# Shaping an antibody Fv against a Romboutsia OmpA-like domain

The target was an OmpA-like domain-containing protein from Romboutsia, possibly just one domain of it: MGKIINQSIASDSYIRIEGHTDSVPMKGYFYKSNWDLSVMRASNVAQILINQAGIKGDKVSATGYGEFRPKADNSTDKGKSLNRRVDILIMNSKFNEVENNKK

The starting binder was an antibody Fv with heavy and light variable domains: VH: EVQLVESGGGLVQPGGSLRLSCAASGFTSNSGWMHWVRQAPGKGLEWVASIDLDDGDTYYADSVKGRFTISADTSKNTAYLQMNSLRAEDTAVYYCARNSYFTGMYWGQGTLVTVSS VL: DIQMTQSPSSLSASVGDRVTITCRASQRTSLDDELAWYQQKPGKAPKLLIYSVSILQSGVPSRFSGSRSGTDFTLTISSLQPEDFATYYCQQRGSGGTSTFGQGTKVEIK

In silico complex, binder last:
């Protein structure tokens, strides 16, 4: 996975890592909300890509969406399982101009 | 320095009661959870009860429901475990544990409860 | 509800070896990202090593790491040291605020 992503980044692409949760309210010990959990899922994946797959940090962003971007029906156990995910997006340089120009 | 100190353990007869206390110090927040985890002699860890310090919600293992009550006094940074209708299988070292969000979990040194005739 | 199967129940290894301990959950849950690993030495309280699958507790040596693949969670010690001789437990969160410990893995030197 990291090697394939690293090959894509060599062409001016950027990686956006998007964390998600199901709709079950968070009763975590270490995270207080689904927002927190989704951000930390994305952050953990970003750190793995940078530290273990050699992807440059200035090519990576991590974002959490809490429970509010489901890809499947939260009313079913199967749907909830599909929503508990991290999406990795490889974005071309034109789409990434906003990300690149901030700060 | 973070510290958790359990007290109130001892020898009790079956059917008796004990109240355990866990005094926490060195935490910078009143948010998070407090927990009781027990370990019978020569056995593994068994989660007993937890309390969410933010809303007061409590949770219990099936083995202790109806007999044990966890509570907390956040003004004193202290959690309690009221143990009623004690049985021989409740014999264990009882650990207090506490986490703050984003900073992990800390444990006390434990207090021994022996339930024996 | 959630069943945790920890393996192996015991192992022997030499100083410097790579050690791997696995916990398997019977199913995914909304709280399974909060899996934690603890170390316990005889007569001592447990000590948190890793929380949230892969985040090291402050003061824990970097030779410890955690990872997951689906419902399989792994604790790795990259180069076993004499002080790592202990029993290790995973702790998984069930839905609705409960939790479950694995049955433990005793790591013996040699």
């Amino acid at each position: 996975m990291g090697k394939i992503i690293n090959q894509s980044i060599a062409s001016d692409s950027y990686i956006r890592i998007e964390g998600h949760t199901d709709s079950v309210p968070m009763k975590g010990y270490f995270y207080k909300s689904n927002w927190d959990l989704s951000v930390m899922r994305a952050s953990n994946v970003a750190q793995i890509l940078i530290n273990q797959a050699g992807i440059k940090g200035d090519k990576v962003s991590a974002t959490g969406y809490g429970e509010f971007r489901p890809k499947a029906d939260n009313s079913t156990d199967k749907g909830k399982s599909l929503n508990r995910r991290v999406d990795i997006l490889i974005m071309n340089s034109k789409f990434n101009e906003v990300e690149n120009n901030k700060k | 320095e973070v510290q958790l100190v359990e007290s109130g353990g001892g020898l009790v007869q079956p059917g008796g009661s004990l109240r355990l206390s866990c005094a926490a110090s060195g935490f910078t927040s009143n948010s998070g959870w407090m927990h009781w985890v027990r370990q019978a002699p020569g056995k593994g860890l068994e989660w007993v009860a937890s309390i969410d310090l933010d809303d007061g919600d409590t949770y219990y293992a099936d083995s202790v429901k109806g007999r044990f009550t966890i509570s907390a006094d956040t003004s004193k940074n202290t959690a309690y475990l009221q143990m009623n209708s004690l049985r021989a299988e409740d014999t264990a070292v009882y650990y207090c544990a506490r986490n703050s969000y984003f900073t992990g979990m800390y444990w006390g040194q434990g207090t021994l409860v022996t339930v024996s005739s | 509800d959630i069943q945790m199967t920890q393996s192996p129940s015991s192992l022997s290894a030499s100083v410097g070896d790579r050690v791997t301990i696995t916990c398997r959950a019977s199913q995914r849950t909304s709280l399974d990202d909060e899996l934690a690993w603890y170390q316990q030495k005889p007569g001592k309280a447990p000590k948190l090593l890793i929380y949230s699958v892969s985040i090291l507790q402050s003061g824990v040596p970097s030779r410890f790491s955690g990872s997951r693949s689906g419902t399989d969670f792994t604790l790795t010690i990259s180069s076993l040291q004499p002080e790592d001789f202990a029993t290790y437990y995973c702790q998984q969160r069930g839905s609705g605020g409960t939790s479950t410990f694995g049955q433990g893995t005793k790591v013996e030197i040699k």

The site centered on a target loop running from Met26 through Lys27, Gly28, Tyr29, Phe30 and Tyr31 to Lys32, beside a helix carrying Asp36, Leu37, Met40, Arg41 and Asn44. Heavy CDR-H2 surrounded target Lys27 with aspartates, while CDR-H3 lay against the loop's three aromatic residues. Light Glu34 hydrogen-bonded to the backbone of those same three.

Numbering is sequential along each chain, without an antibody numbering scheme. Nothing here was measured: every structure and outcome is a computed prediction. Each design was built on and compared with the best one so far, called the reference.

## The CDR-L1 and CDR-H1 loops

The first design carried light Thr29→Ser, at a CDR-L1 threonine that only grazed target Arg84. This variant was predicted to bind about as tightly as the reference, and it was not kept.

Serine grazed Arg84 in the same way, while nearby light Leu31 stopped packing against target Lys27. The replacement preserved the hydroxyl and removed a methyl group that probably contributed little.

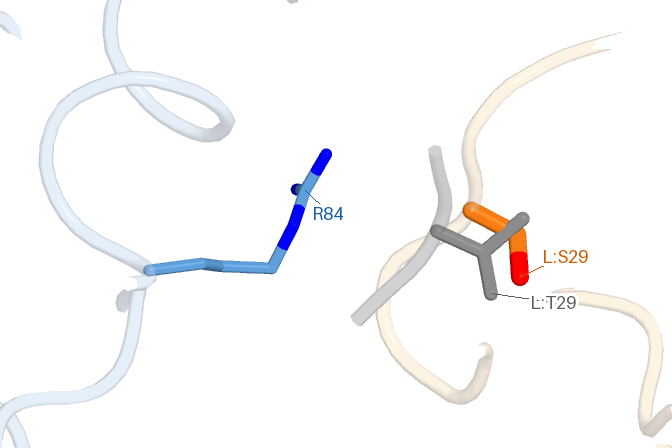
Light Thr29→Ser beside target Arg84, with the old side chain in gray, the new one in orange and the target in blue. Each close-up shows one of several predicted models, with close polar atoms joined by dashes; only those that persist from model to model count as bonds in the text.

Heavy Ser31→Asn changed a CDR-H1 residue that brushed target Lys32. With this replacement, the modelled complex seemed just as tightly bound, so the reference stood.

Asparagine found no lasting contact with the target. The serine's contact had apparently been too marginal for its loss to matter.

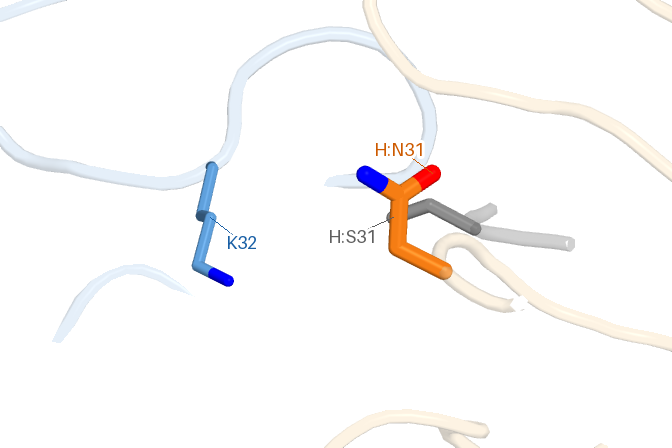
Heavy Ser31→Asn, shown with target Lys32.

Now consider light Asp33→Tyr. The CDR-L1 aspartate rested against Leu37 and Arg41 of the target helix and formed a salt bridge with the arginine. The replacement left predicted binding essentially unchanged and was not carried forward.

Tyrosine gave up Arg41 and packed against target Met26 and Leu37. Light Leu31 also lost its packing with target Lys27, as did light Glu34 with target Tyr31. Placing a ring against two hydrophobic side chains may have roughly repaid the lost charge pair.

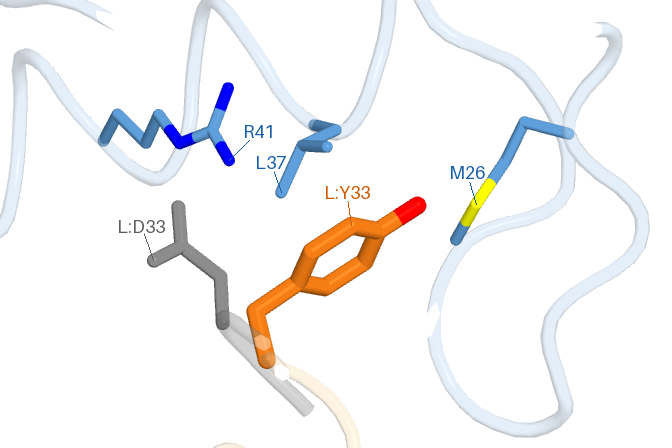
Light Asp33→Tyr with target Met26, Leu37 and Arg41.

## The heavy chain against the target loop

Heavy Asn99→Tyr altered a CDR-H3 asparagine that packed against target Tyr29 and hydrogen-bonded to its backbone. The variant's affinity was estimated to be lower than the reference's, and asparagine stayed.

The new tyrosine could not be placed with confidence, so its contacts were uncertain. Plausibly, a large ring could neither fit where the short amide sat nor reproduce its hydrogen bond.

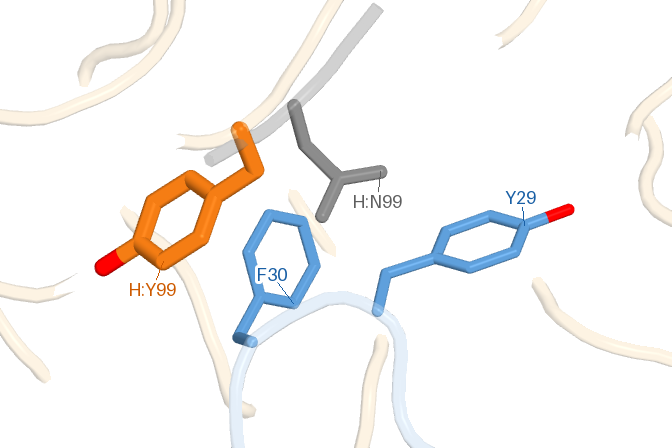
Heavy Asn99→Tyr with target Tyr29 and Phe30.

Heavy Asp52→Asn neutralized one of three CDR-H2 aspartates that formed salt bridges with target Lys27. By the model's reckoning, this variant was as good a binder as the reference, which remained in place.

Asparagine still lay against the lysine. Heavy Tyr59 switched from packing against that lysine to hydrogen-bonding with it, and light Leu31 lost its packing there. The charge at heavy position 52 therefore looked dispensable, perhaps because the shape was preserved and heavy Asp55 and Asp57 remained.

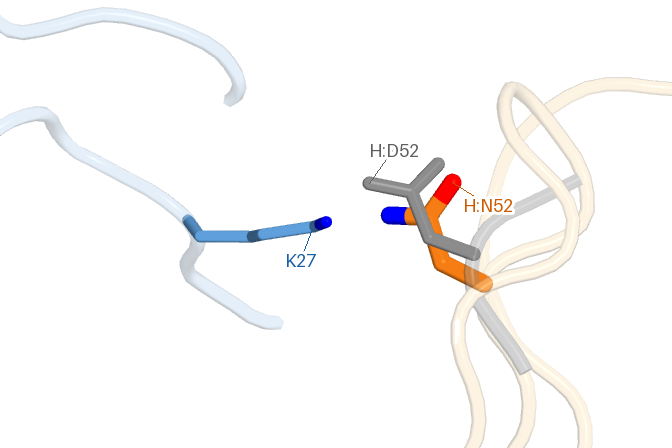
Heavy Asp52→Asn next to target Lys27.

## CDR-L2 and the base of CDR-L1

Light Ser54→Gln lengthened a CDR-L2 side chain that only just reached target Asn44. The variant was predicted to hold the target about as tightly as the reference did, and it was set aside.

Glutamine made hydrogen bonds to both target Asn44 and Gln47. Exposed amides already bond well to water, which may explain why pairing them with each other brought no clear gain.

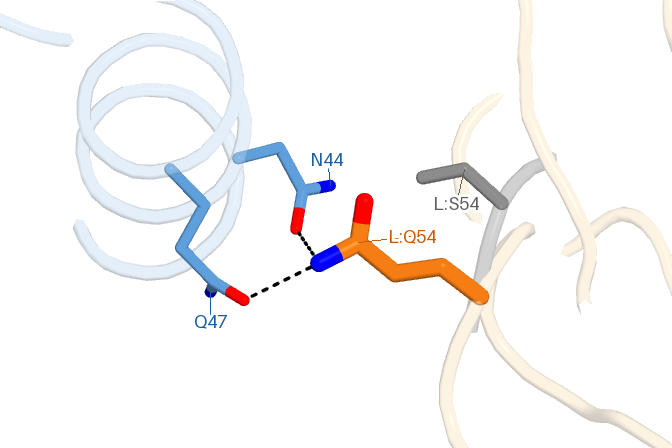
Light Ser54→Gln with target Asn44 and Gln47.

Light Leu35→Phe enlarged a CDR-L1 residue that had no consistent contact with the target. With phenylalanine there, the computed complex seemed more tightly bound, and this design became the reference.

The phenylalanine made no consistent target contact either, but the interface changed elsewhere. Light Ser30 gained a hydrogen bond to target Asp22, light Ala36 packed against target Phe30, and heavy Met105 against target Tyr29. Packing was lost between light Leu31 and target Lys27, and between light Glu34 and target Tyr31. The benefit was presumably indirect, with the larger side chain adjusting how CDR-L1 sat on the target.

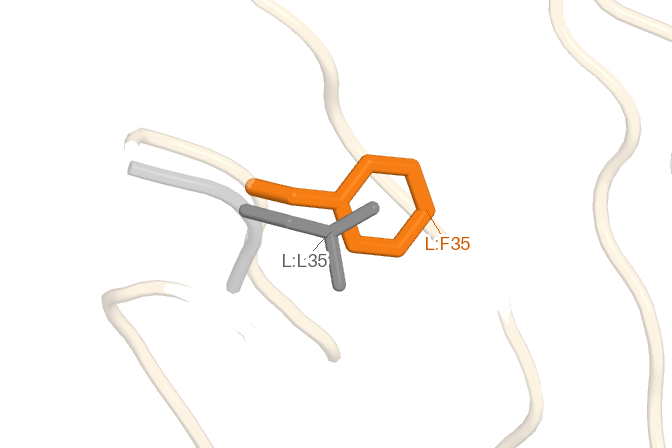
Light Leu35→Phe, with no target residue near enough to be drawn.

## The heavy chain from target Lys27 to Lys32

With light Phe35 in place, heavy Asp52→His revisited the CDR-H2 aspartate paired with target Lys27. This replacement hurt predicted binding and was dropped.

Histidine packed against the lysine without a salt bridge. Heavy Trp33 gained packing with target Gly28, and heavy Tyr59 a hydrogen bond to target Lys27. However, two contacts of the current reference disappeared: a salt bridge from heavy Asp54 to target Lys32, and a hydrogen bond from the light Thr29 backbone to target Arg84. Asparagine had been tolerated here, albeit in the earlier reference, so the ring's bulk or shape was a likelier cause than lost charge alone.

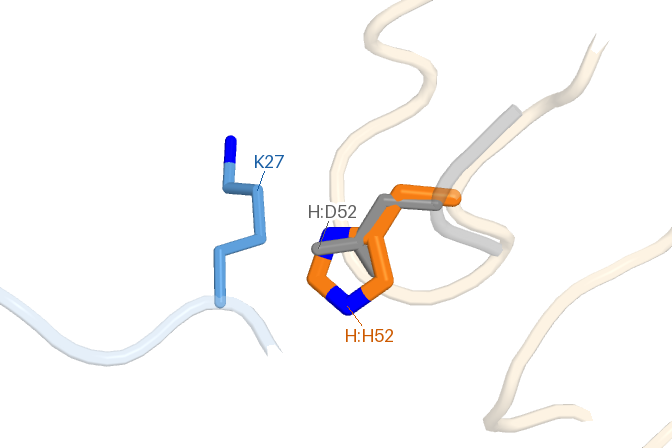
Heavy Asp52→His beside target Lys27.

Heavy Asp57→Leu put a hydrophobic side chain in place of another CDR-H2 aspartate that formed a salt bridge with target Lys27. Estimated affinity fell below that of the reference, so the aspartate was retained.

Leucine hardly reached the lysine, and the same two links to target Lys32 and Arg84 were lost. The design seemed to have surrendered a charge pair without getting useful packing in return.

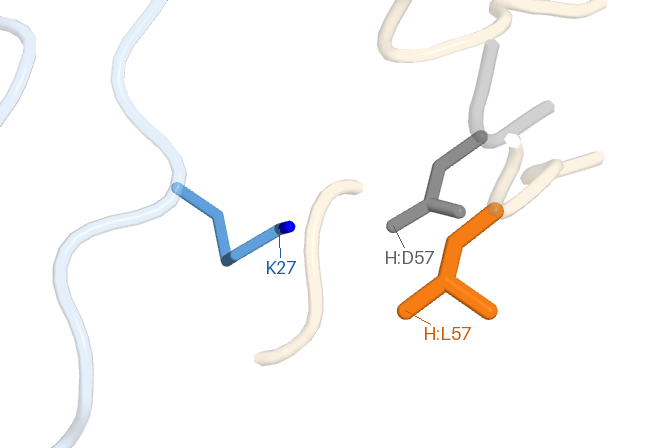
Heavy Asp57→Leu, shown with target Lys27.

Heavy Tyr101→Trp changed the CDR-H3 ring that lay across target Tyr29, Phe30, Tyr31 and Lys32. The model rated this variant a weaker binder than the reference, and it went no further.

Tryptophan kept the other partners but missed target Phe30, which also lost its contact with light Ala36. Light Glu34 regained packing against target Tyr31, evidently without making up the difference. The larger indole probably disturbed the fit of both chains around Phe30.

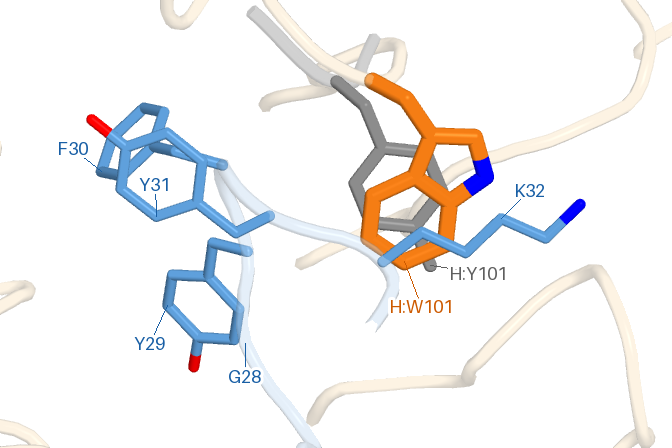
Heavy Tyr101→Trp with target Gly28, Tyr29, Phe30, Tyr31 and Lys32.

## The rim of the interface

Light Ile55→Pro replaced a CDR-L2 residue in glancing contact with target Tyr31, Met40 and Asn44. This variant was expected to bind about as tightly as the reference, so isoleucine stayed.

Proline kept only a faint touch on Asn44. Light Glu34 gained packing against target Tyr31, while heavy Met105, light Thr29 and light Ala36 lost their contacts with target Tyr29, Arg84 and Phe30, respectively. The contacts alone did not explain why those losses cost so little.

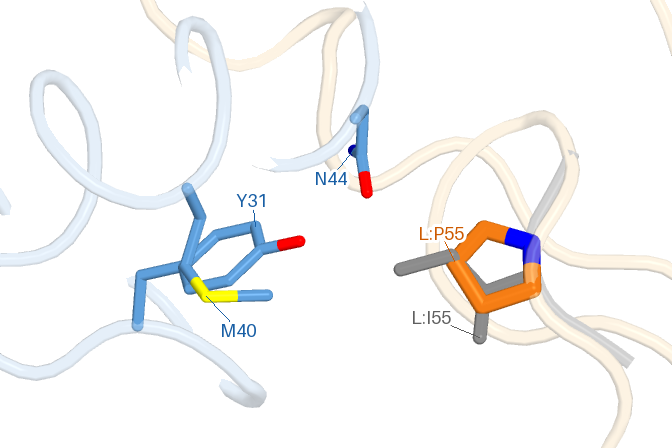
Light Ile55→Pro with target Tyr31, Met40 and Asn44.

Heavy Asn30→Ser shortened a CDR-H1 residue with no stable partner on the target. With serine there, the predicted complex seemed no tighter or looser, and the reference was unchanged.

Serine found no partner either, as might be expected for a mild swap outside the contact surface. The light Thr29 backbone bond to target Arg84 vanished here too, suggesting that its loss alone had not caused the earlier setbacks.

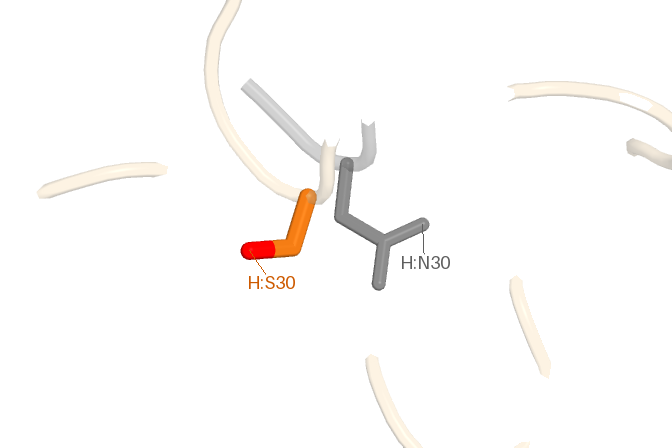
Heavy Asn30→Ser, with no target residue close enough to appear.

Next, take heavy Tyr59→Met, at a CDR-H2 tyrosine that only skimmed target Lys27 in the current reference. The replacement weakened modelled binding and was discarded.

Methionine skimmed the lysine too, so direct contacts did not account for the result. Elsewhere, heavy Asp54 lost its salt bridge to target Lys32, and light Ser30 its hydrogen bond to target Asp22. The rigid ring may have supported the surrounding structure in a way that flexible methionine could not.

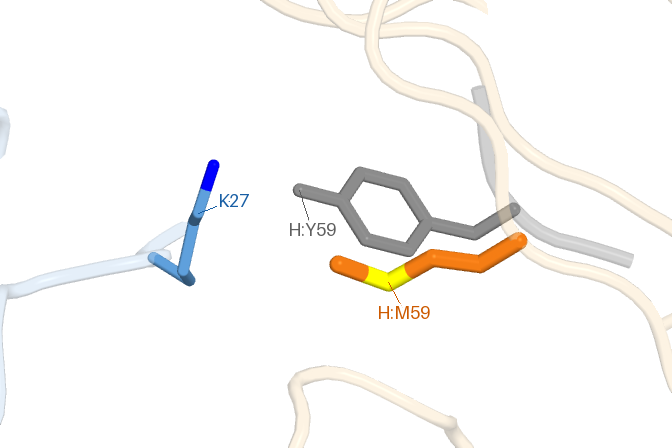
Heavy Tyr59→Met near target Lys27.

## The light chain against the target loop

Light Arg93→Val changed a CDR-L3 arginine that hydrogen-bonded to the backbone of target Lys27 and leaned on target Tyr29. The variant's affinity was estimated to be higher than the reference's. It became the new reference, carrying light Phe35 and Val93.

Valine kept the Tyr29 packing without the hydrogen bond. The light Gly97 backbone gained a hydrogen bond to target Tyr29, heavy Trp33 packed against target Gly28, and light Ile55 against target Asn44. Heavy Asn99 and Met105 lost their packing with Tyr29. A compact side chain may have let the target loop settle better, and removing a positive charge near target Lys27 could also have helped.

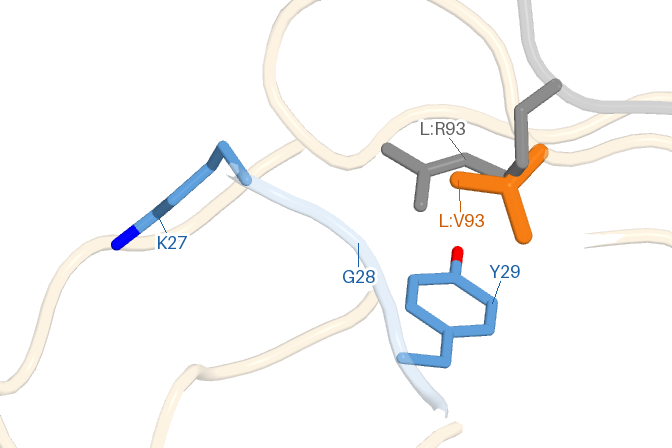
Light Arg93→Val with target Lys27, Gly28 and Tyr29.

Light Leu31→Tyr replaced a CDR-L1 leucine that, in this reference, packed only against target Met26. By the model's reckoning, the variant was a stronger binder than the reference, and the replacement was kept.

Tyrosine packed against both target Met26 and Lys27, and hydrogen-bonded to the backbone of target Pro25 and Lys27. Heavy Asp57 gained packing against that lysine, and heavy Asn99 recovered its packing with target Tyr29. The ring likely preserved leucine's hydrophobic role while its hydroxyl engaged backbone groups that leucine could not.

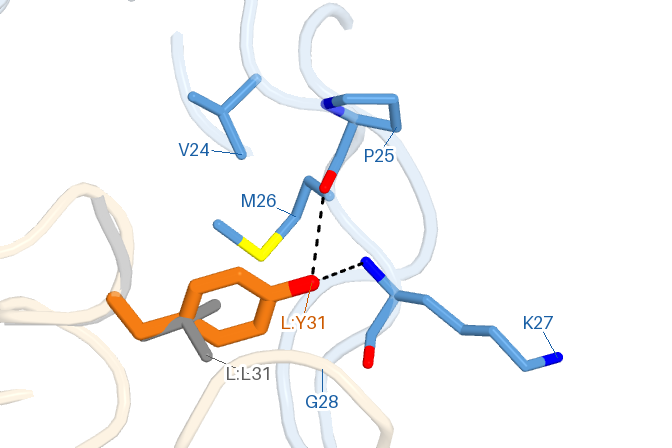
Light Leu31→Tyr with target Val24, Pro25, Met26, Lys27 and Gly28.

## The interface as a whole

The best design combined light Leu31→Tyr, Leu35→Phe and Arg93→Val with the original heavy chain. It was predicted to bind far better than the starting Fv, and its interface was modelled with confidence.

Its sequence was: VH: EVQLVESGGGLVQPGGSLRLSCAASGFTSNSGWMHWVRQAPGKGLEWVASIDLDDGDTYYADSVKGRFTISADTSKNTAYLQMNSLRAEDTAVYYCARNSYFTGMYWGQGTLVTVSS VL: DIQMTQSPSSLSASVGDRVTITCRASQRTSYDDEFAWYQQKPGKAPKLLIYSVSILQSGVPSRFSGSRSGTDFTLTISSLQPEDFATYYCQQVGSGGTSTFGQGTKVEIK

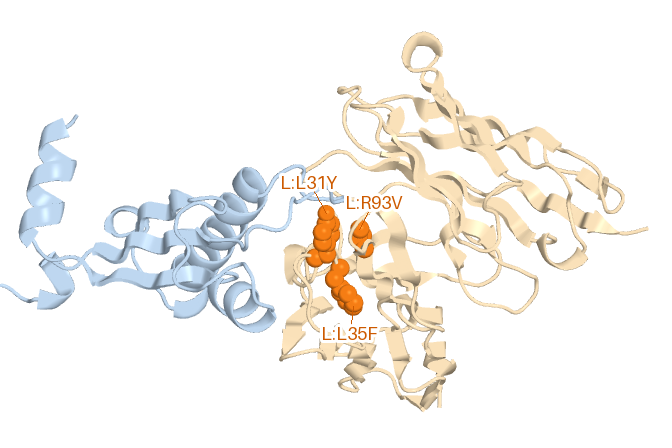
The whole final complex, with the target in pale blue, the binder in pale orange and the side chains that differ from the start as orange spheres.

The predictions favored a binder that gripped the target loop from Pro25 to Lys32 by both side chains and backbone. Heavy Trp33, His35, Tyr101 and Phe102, together with light Tyr51, supplied rings against its aromatic stretch. Heavy Asn99 and light Glu34 supplied polar groups for its backbone. CDR-H2 aspartates met the target lysines, with heavy Asp52, Asp55 and Asp57 at Lys27 and heavy Asp54 at Lys32. Many of these positions were never varied, so their importance was inferred from contacts alone.

On the light chain, the predictions favored a hydrogen-bonding aromatic at position 31, phenylalanine in a supporting role at 35, and compact, uncharged valine at 93. On the heavy chain, they favored short polar side chains at 52 and 99, an acid at 57, and tyrosines at 59 and 101.

They argued against added bulk at heavy 52, 99 or 101, leucine at heavy 57, and methionine at heavy 59. Mild swaps at the rim and extra hydrogen bonds to the target helix brought no predicted gain, so a close fit around the target loop appeared to matter most.